Client: The target is the HicB-like antitoxin domain-containing protein of a Companilactobacillus toxin-antitoxin system.

Target sequence: MKLIYPIVITQTADKAVPYLVEIPDFNGKTQGTSIFNAIQMARDYINLKVTDLEDNHKPIPDSNYYLPSINKPDIATLIDVDTTKYSKFE

Starting minibinder: NEEENLSPEEKKKLEEIKKEVEKDLEEIERKIERGENKYPYSDPEEKLRQFRRLLDKGMLKGALRRAIRMVDKYPSFAQELIRIIRIIRRFLR

Folding the sequences together gives this model.
């Protein structure tokens, strides 16, 4: 399943995982060690949540192309997710 | 039936799951001990004990559900928890 969702990345003072990731369509949060890792963690999180929703017969949020308003130096970006490629196991 | 899901082969696979997840569980425990995450309401150590207890009983779907809930509750453990979840899912198929 191919999906797109916005995320917001905020830098924090945490030395080990300095990037907080917010994923609004899932009311979710994750963290990353770099911006690149934060994006990978967001994909992993969405994969986890989509699979959990499917297992519980609940609707998956439609793709969302809207970037939320942010203040610099926060980052808003769109994340592409393919649930059949990243963690799916039949 | 206490052994309904635990054939000899299933017991062997359960022990492999427990070995594969142990490194990540220890890393979460180290993070807790170092005080890297503050928890306003629940003790993550108690949640890990619940996870281990479900795993020891072979209740893989229950253990999976606990780990998924912990991802939302403890973002600082997300990398370890996601690896643990992937391991358990591999054996549920």
């Amino acid at each position: 399943m191919k999906l797109i969702y916005p995320i917001v990345i905020t830098q924090t003072a945490d030395k080990a995982v300095p990037y907080l990731v917010e994923i609004p369509d899932f009311n979710g949060k994750t963290q990353g060690t770099s911006i690149f890792n934060a994006i990978q963690m967001a994909r992993d999180y969405i994969n986890l949540k989509v699979t959990d929703l499917e297992d519980n017969h609940k609707p998956i949020p439609d793709s969302n192309y809207y970037l939320p308003s942010i203040n610099k130096p926060d980052i808003a970006t769109l994340i592409d997710v393919d649930t059949t490629k990243y963690s799916k196991f039949e | 039936n206490e052994e309904e899901n635990l054939s000899p082969e299933e017991k062997k696979k359960l022990e492999e799951i427990k070995k594969e997840v142990e490194k990540d569980l220890e890393e979460i425990e180290r993070k807790i001990e170092r005080g890297e995450n503050k928890y306003p309401y629940s003790d993550p150590e108690e949640k890990l004990r619940q996870f281990r207890r479900l795993l020891d009983k072979g209740m893989l779907k229950g253990a999976l559900r606990r780990a998924i809930r912990m991802v939302d509750k403890y973002p600082s453990f997300a990398q370890e928890l996601i690896r643990i979840i992937r391991i358990i899912r591999r054996f549920l198929r």

Consultant: All structures and binding outcomes here are computational estimates, and none has been measured.

Client: Is the binder worse after A78Q than it is at the start?

Consultant: No, it is predicted to bind better. Ala78, in the binder's fourth helix, only grazes the target's Thr30 and Met41. Glutamine reaches the target's strand, hydrogen-bonding to the Lys29 backbone and to Thr30, against which it also packs. Its amide seems well suited to that polar edge. This candidate becomes the template, the design that further substitutions build on.

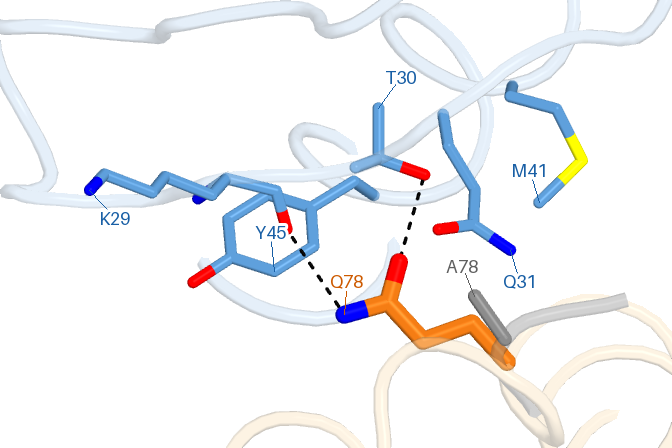
A78Q near the target's Lys29 and Thr30, with the old side chain gray, the new one orange and target residues blue. In every panel, a dashed line is a polar contact in that particular model; a bond that most other predictions lack is treated as absent in the text.

Client: Do D72R and R90E together hurt binding?

Consultant: Yes, severely in the prediction, which finds no reliable bound arrangement. In the template, third-helix Asp72 hydrogen-bonds to the target's Tyr45 and forms a salt bridge with Lys49, while fourth-helix Arg90 rests against the target's Phe89 and Glu90. Each reversal could bring like charges together, so neither can be singled out. The template stays.

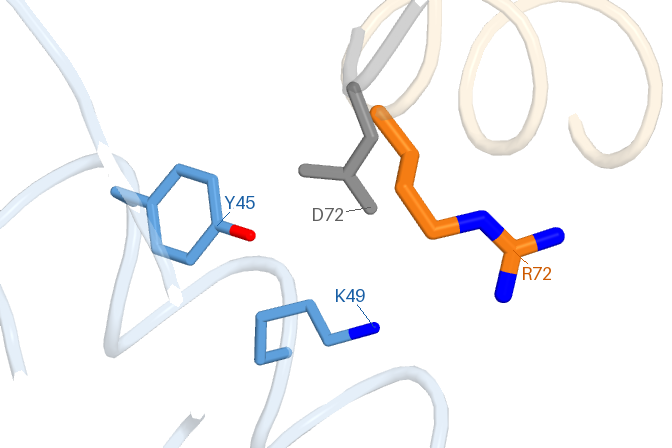
D72R beside the target's Tyr45 and Lys49.

Client: How would you characterise the impact of I68S with R93L on the bound state?

Consultant: It is predicted to be destabilised, so we drop both. Third-helix Ile68 packs against the target's Leu48 and Asp52, whereas serine keeps no lasting contact. The binder's terminal Arg93 only brushes the target, and leucine there makes no steady contact. Lost hydrophobic packing at 68 is a plausible cause, though not an isolated one.

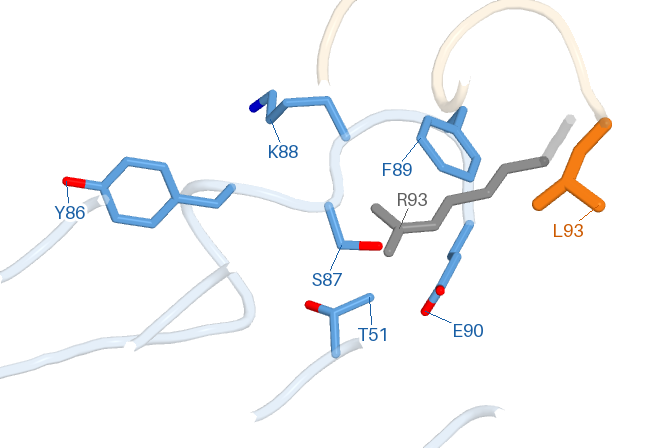
R93L near the target's Thr51, Ser87 and Lys88.

Client: Is the candidate with D72S and Q78Y a worse binder than the template?

Consultant: Yes, far worse by prediction, with no credible docking, and it is discarded. Serine removes the charge that pairs with the target's Lys49, while tyrosine replaces the amide bonded to Lys29 and Thr30 with a bulky ring. Either loss could be responsible.

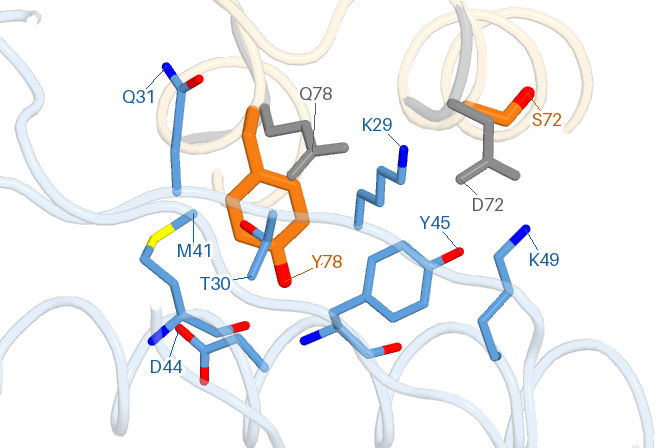
Q78Y and D72S overlaid on the template's pose, near the target's Lys29, Thr30, Tyr45 and Lys49.

Client: Does R93T hurt binding?

Consultant: No, predicted binding is essentially unchanged, and the template stands. The binder's Arg93 only skims the target's Thr51, Ser87 and Lys88, and threonine holds no contact. Apparently this tail contributes little here, which also points toward I68S in the earlier pair.

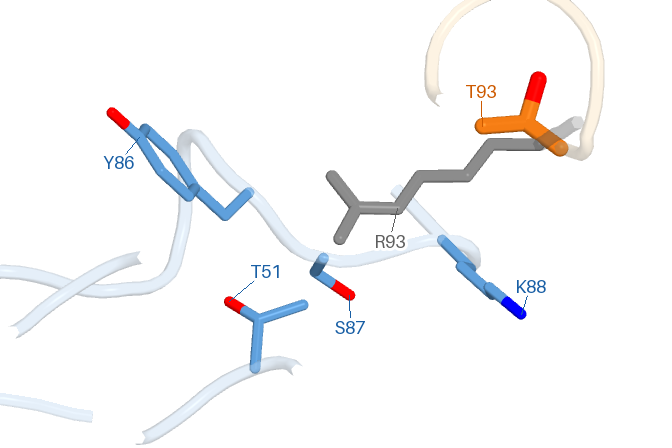
R93T near the target's Thr51, Ser87 and Lys88.

Client: What does V71W do to the bound state?

Consultant: It destabilises it in the model, so valine stays. Third-helix Val71 packs against the target's Tyr45 and Leu48, and tryptophan touches the same residues. The contacts don't explain the loss, though the large ring may fit this spot poorly.

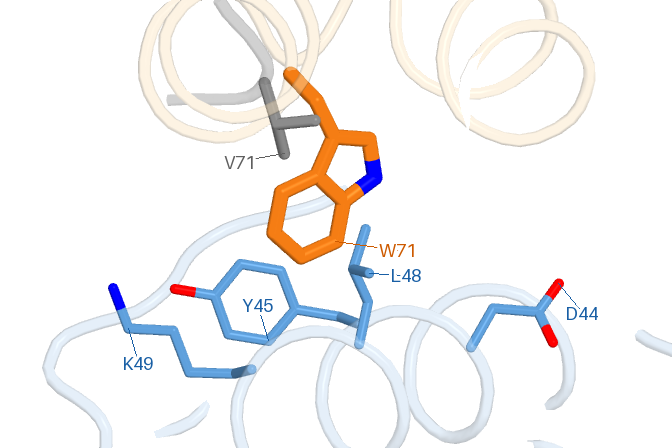
V71W beside the target's Tyr45 and Leu48.

Client: Do S76A and F77L leave a worse binder than the template?

Consultant: No, the candidate is expected to bind better and becomes the template. Both positions lie early in the fourth helix. Serine and alanine alike only graze the target's Gln31, and neither residue at 77 holds a target contact. The benefit might come from helix stability or the binder's internal packing, and cannot be assigned to either substitution.

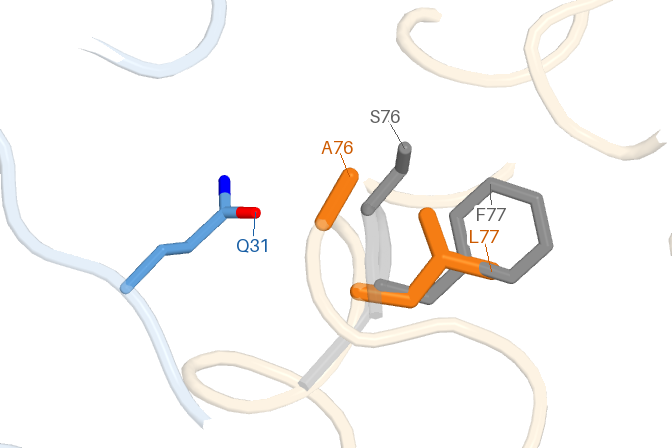
S76A and F77L near the target's Gln31.

Client: Is binding hurt by R89M with R90W?

Consultant: Yes, it is predicted to weaken, and neither is kept. Fourth-helix Arg89 packs on the target's Thr51 and pairs with Asp55. Methionine keeps Thr51 and adds the target's Tyr86, but cannot form the salt bridge. Tryptophan meets the target's Lys88, where this template's Arg90 has no stable contact. The binder also shifts, its Asp72 gaining packing on Tyr45 and its Val71 leaving Leu48. The new packing seemingly fails to repay the losses.

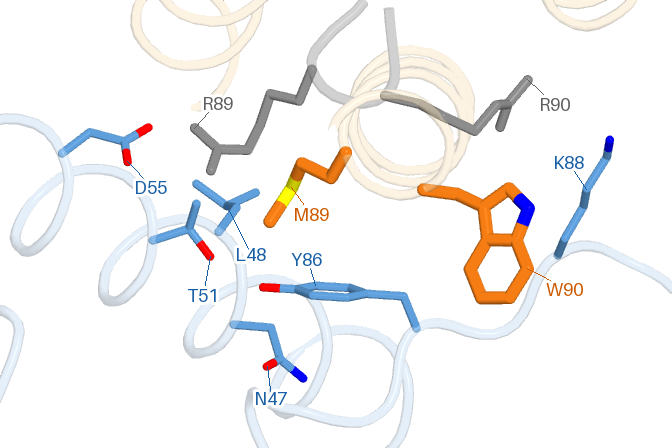
R89M and R90W near the target's Thr51, Asp55, Tyr86 and Lys88.

Client: How do V71A and Q78L affect the bound state?

Consultant: The modelled complex is destabilised, so the template holds. Alanine at 71 loses the target's Tyr45 and scarcely reaches Leu48. Leucine at 78 trades the hydrogen bonds to the target's strand for packing on Met41 and Tyr45. The binder moves, bringing its Arg86 against the target's Glu90. Both substitutions give up contacts, so both are suspects.

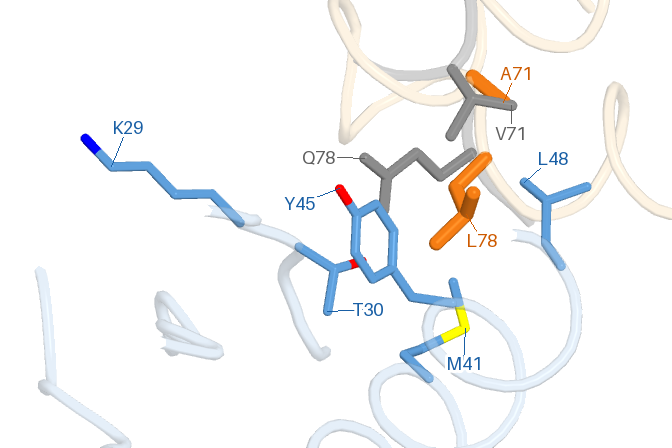
Q78L and V71A among the target's Lys29, Thr30, Met41, Tyr45 and Leu48.

Client: Is the binder worse with P75S and R93H?

Consultant: Yes, it is predicted to bind worse, and we keep neither. At the start of the fourth helix, proline and serine both just brush the target's Gln31. In this template Arg93 forms a salt bridge with the target's Asp55, which histidine loses, and the binder's Arg89 also leaves Thr51. Since R93T is tolerated in an earlier template, losing proline's rigidity may matter too.

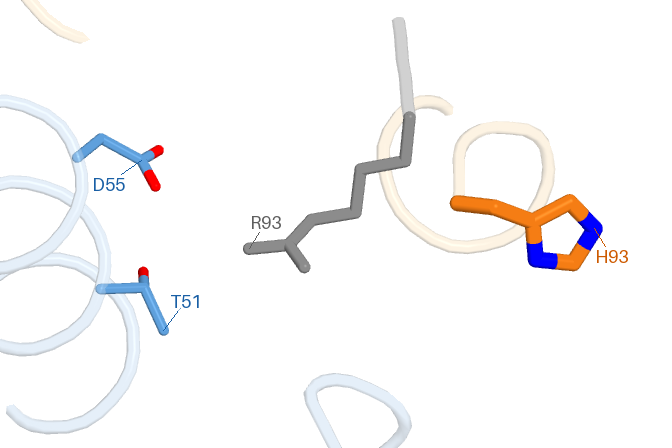
R93H near the target's Thr51 and Asp55.

Client: Does R86L hurt binding?

Consultant: Yes, the predicted loss is large, so arginine stays. The binder's Arg86, in the fourth helix, packs against the target's Tyr86, whereas leucine only glances off Asn47. In the starting design this arginine pairs with the target's Asp44, so both reach and charge may count.

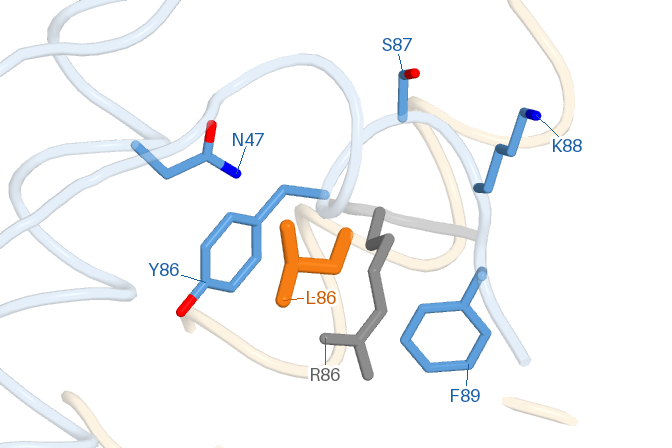
R86L near the target's Asn47 and Tyr86.

Client: How would you describe the effect of K12E on the bound state?

Consultant: It is essentially unaltered in the model, as is our template. Position 12 lies in the binder's first helix, where neither residue engages the target, which probably explains why reversing the charge matters little.

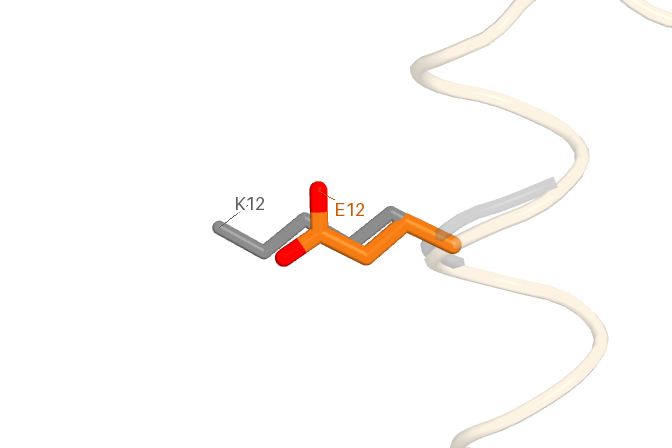
K12E, with no target residue close enough to draw.

Client: Does R83K make a worse binder than the template?

Consultant: No, it is expected to bind about the same, and is not adopted. Although position 83 is in the fourth helix, neither side chain holds a target contact, and the positive charge is preserved.

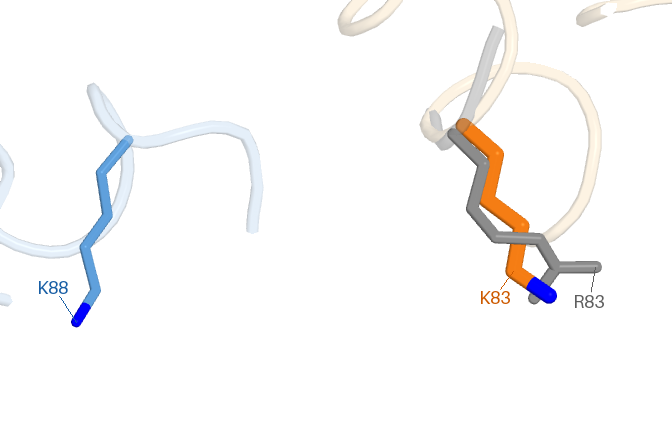
R83K near the target's Lys88.

Client: Is D72N harmful to binding?

Consultant: Yes, predicted binding falls, so Asp72 remains. Asparagine hydrogen-bonds to the target's Lys49, but the salt bridge and the hydrogen bond to Tyr45 are gone. Because the shapes are so similar, the negative charge appears to matter, consistent with the candidates carrying arginine or serine here.

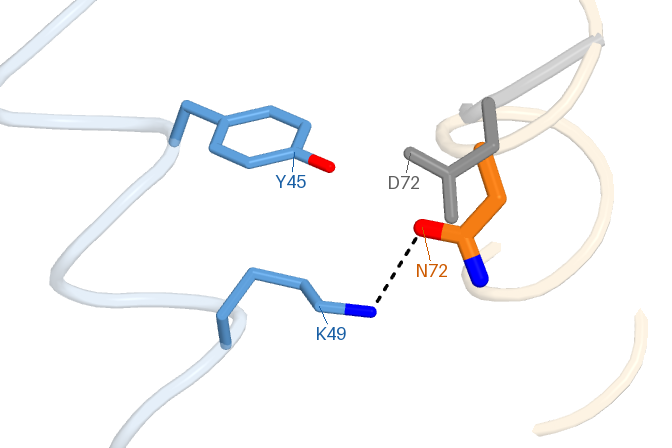
D72N beside the target's Tyr45 and Lys49.

Client: What is the impact of A76Y on the bound state?

Consultant: It is predicted to be much the same, and alanine stays. Tyrosine, like alanine, hardly meets the target's Gln31. This position seems to have room for a ring but little for it to grip.

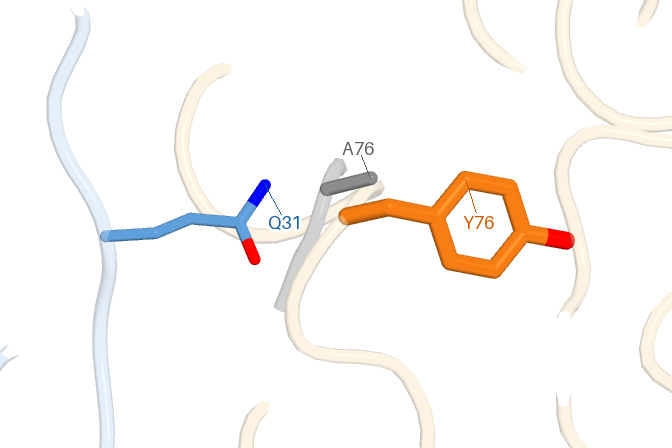
A76Y near the target's Gln31.

Client: Is the binder worse after Q78E?

Consultant: Yes, much worse by prediction, with no trustworthy bound arrangement, so Gln78 stays. Glutamate is similar in size but cannot donate hydrogen bonds, as glutamine may do to the target's Lys29 backbone. Since even alanine permits a modelled complex, placing an unpaired charge against this strand is probably an additional cost.

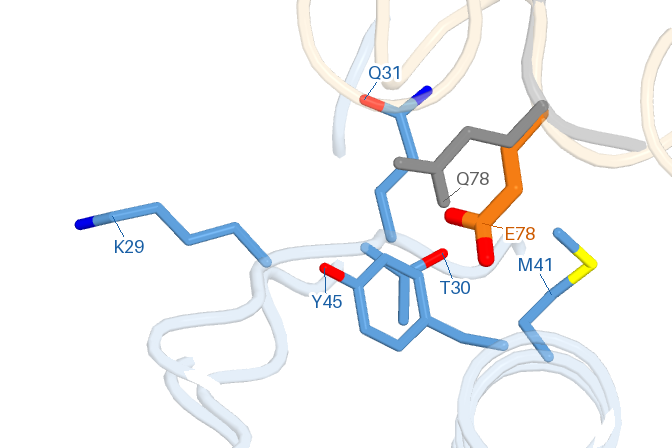
Q78E overlaid on the template's pose, near the target's Lys29 and Thr30.

Client: Does I82R hurt binding?

Consultant: Yes, greatly in the model, which no longer settles on a convincing complex. Ile82, midway along the fourth helix, packs against the target's Asp44. An acidic neighbour might seem to invite arginine, but a long, charged side chain probably cannot fit this packing site. Isoleucine is retained.

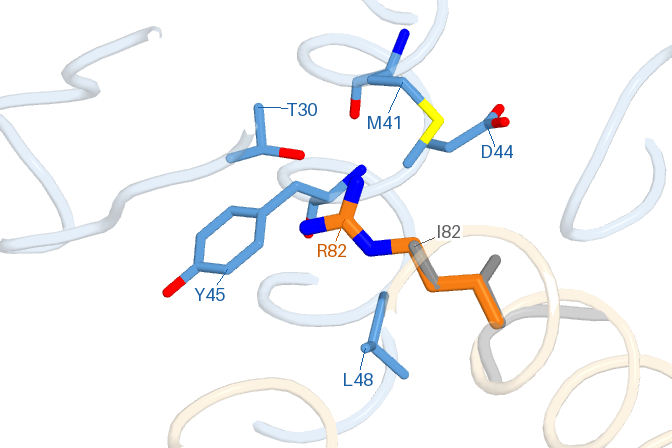
I82R overlaid on the template's pose, near the target's Met41, Asp44 and Leu48.

Client: How would you characterise the bound state with I28V and I85V?

Consultant: It is predicted to be stabilised, making this the template. First-helix position 28 has no lasting target contact with either residue. In the fourth helix, Val85 packs on the target's Leu48 as isoleucine does. Meanwhile the binder's Pro75 gains packing on Gln31, and its Ile82 on Leu48. Slightly smaller side chains may permit closer seating, but their contributions cannot be separated.

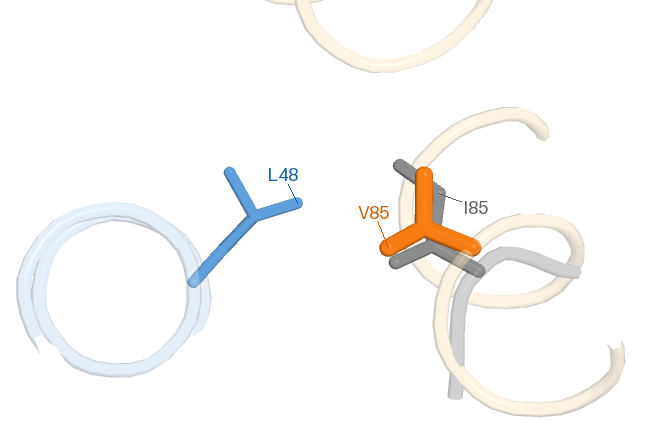
I85V beside the target's Leu48.

Client: Does Q79P give a worse binder than the template?

Consultant: No, it is predicted to bind better and is carried forward. Glutamine and proline both pack on the target's Met41, so the contacts don't explain the gain. Proline often disrupts helices, but near the start of the fourth it may be tolerated and offer methionine a rigid, nonpolar surface.

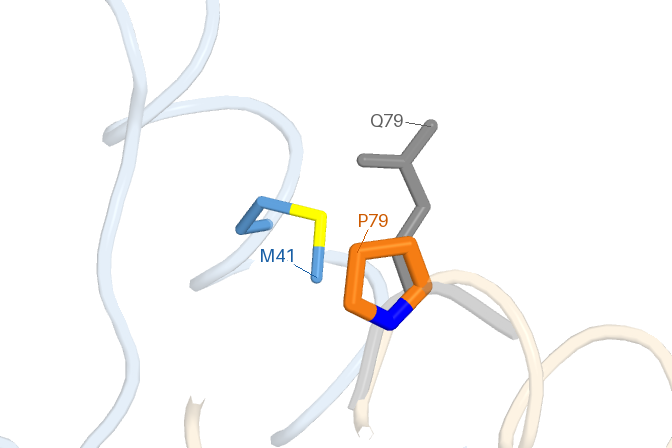
Q79P beside the target's Met41.

Client: Which design is best overall?

Consultant: That one, combining I28V, S76A, F77L, A78Q, Q79P and I85V. It has a confidently modelled interface and is predicted to bind far better than the starting design.

Final sequence: NEEENLSPEEKKKLEEIKKEVEKDLEEVERKIERGENKYPYSDPEEKLRQFRRLLDKGMLKGALRRAIRMVDKYPALQPELIRIVRIIRRFLR

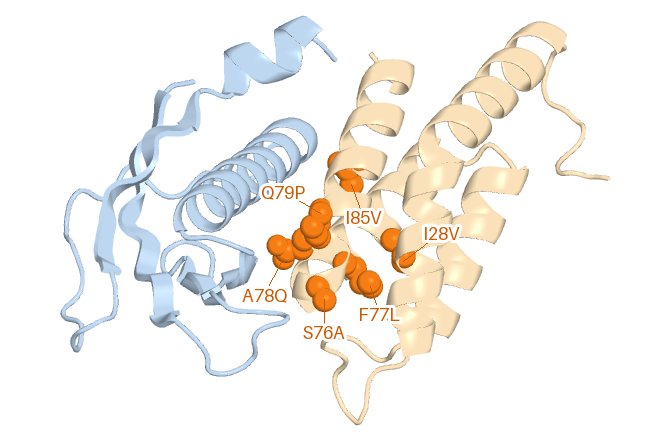
The final complex, with the target pale blue, the binder pale orange and side chains that differ from the start as orange spheres.

Client: What does this target want from a binder?

Consultant: The predictions favor an interface carried by the binder's third and fourth helices. Aliphatic side chains of moderate size, Ile68, Val71, Ile82 and Val85, cover the target's helical patch around Tyr45 and Leu48. The binder's Pro75 and Pro79 lie against Gln31 and Met41, while Gln78 offers a neutral amide to Lys29 and Thr30.

They also favor matched charges: the binder's Asp72 for the target's Lys49 and Tyr45, Arg86 for Asp44 and the target's Tyr86, and Arg89 for Asp55 and the target's Glu90, though Arg89 is only varied in a pair. Binder positions 12, 76 and 83 tolerate the substitutions tried, and evidence at 93 is mixed. The predictions argue against tryptophan at 71, losing the charge at 72, glutamate at 78, arginine at 82 and leucine at 86.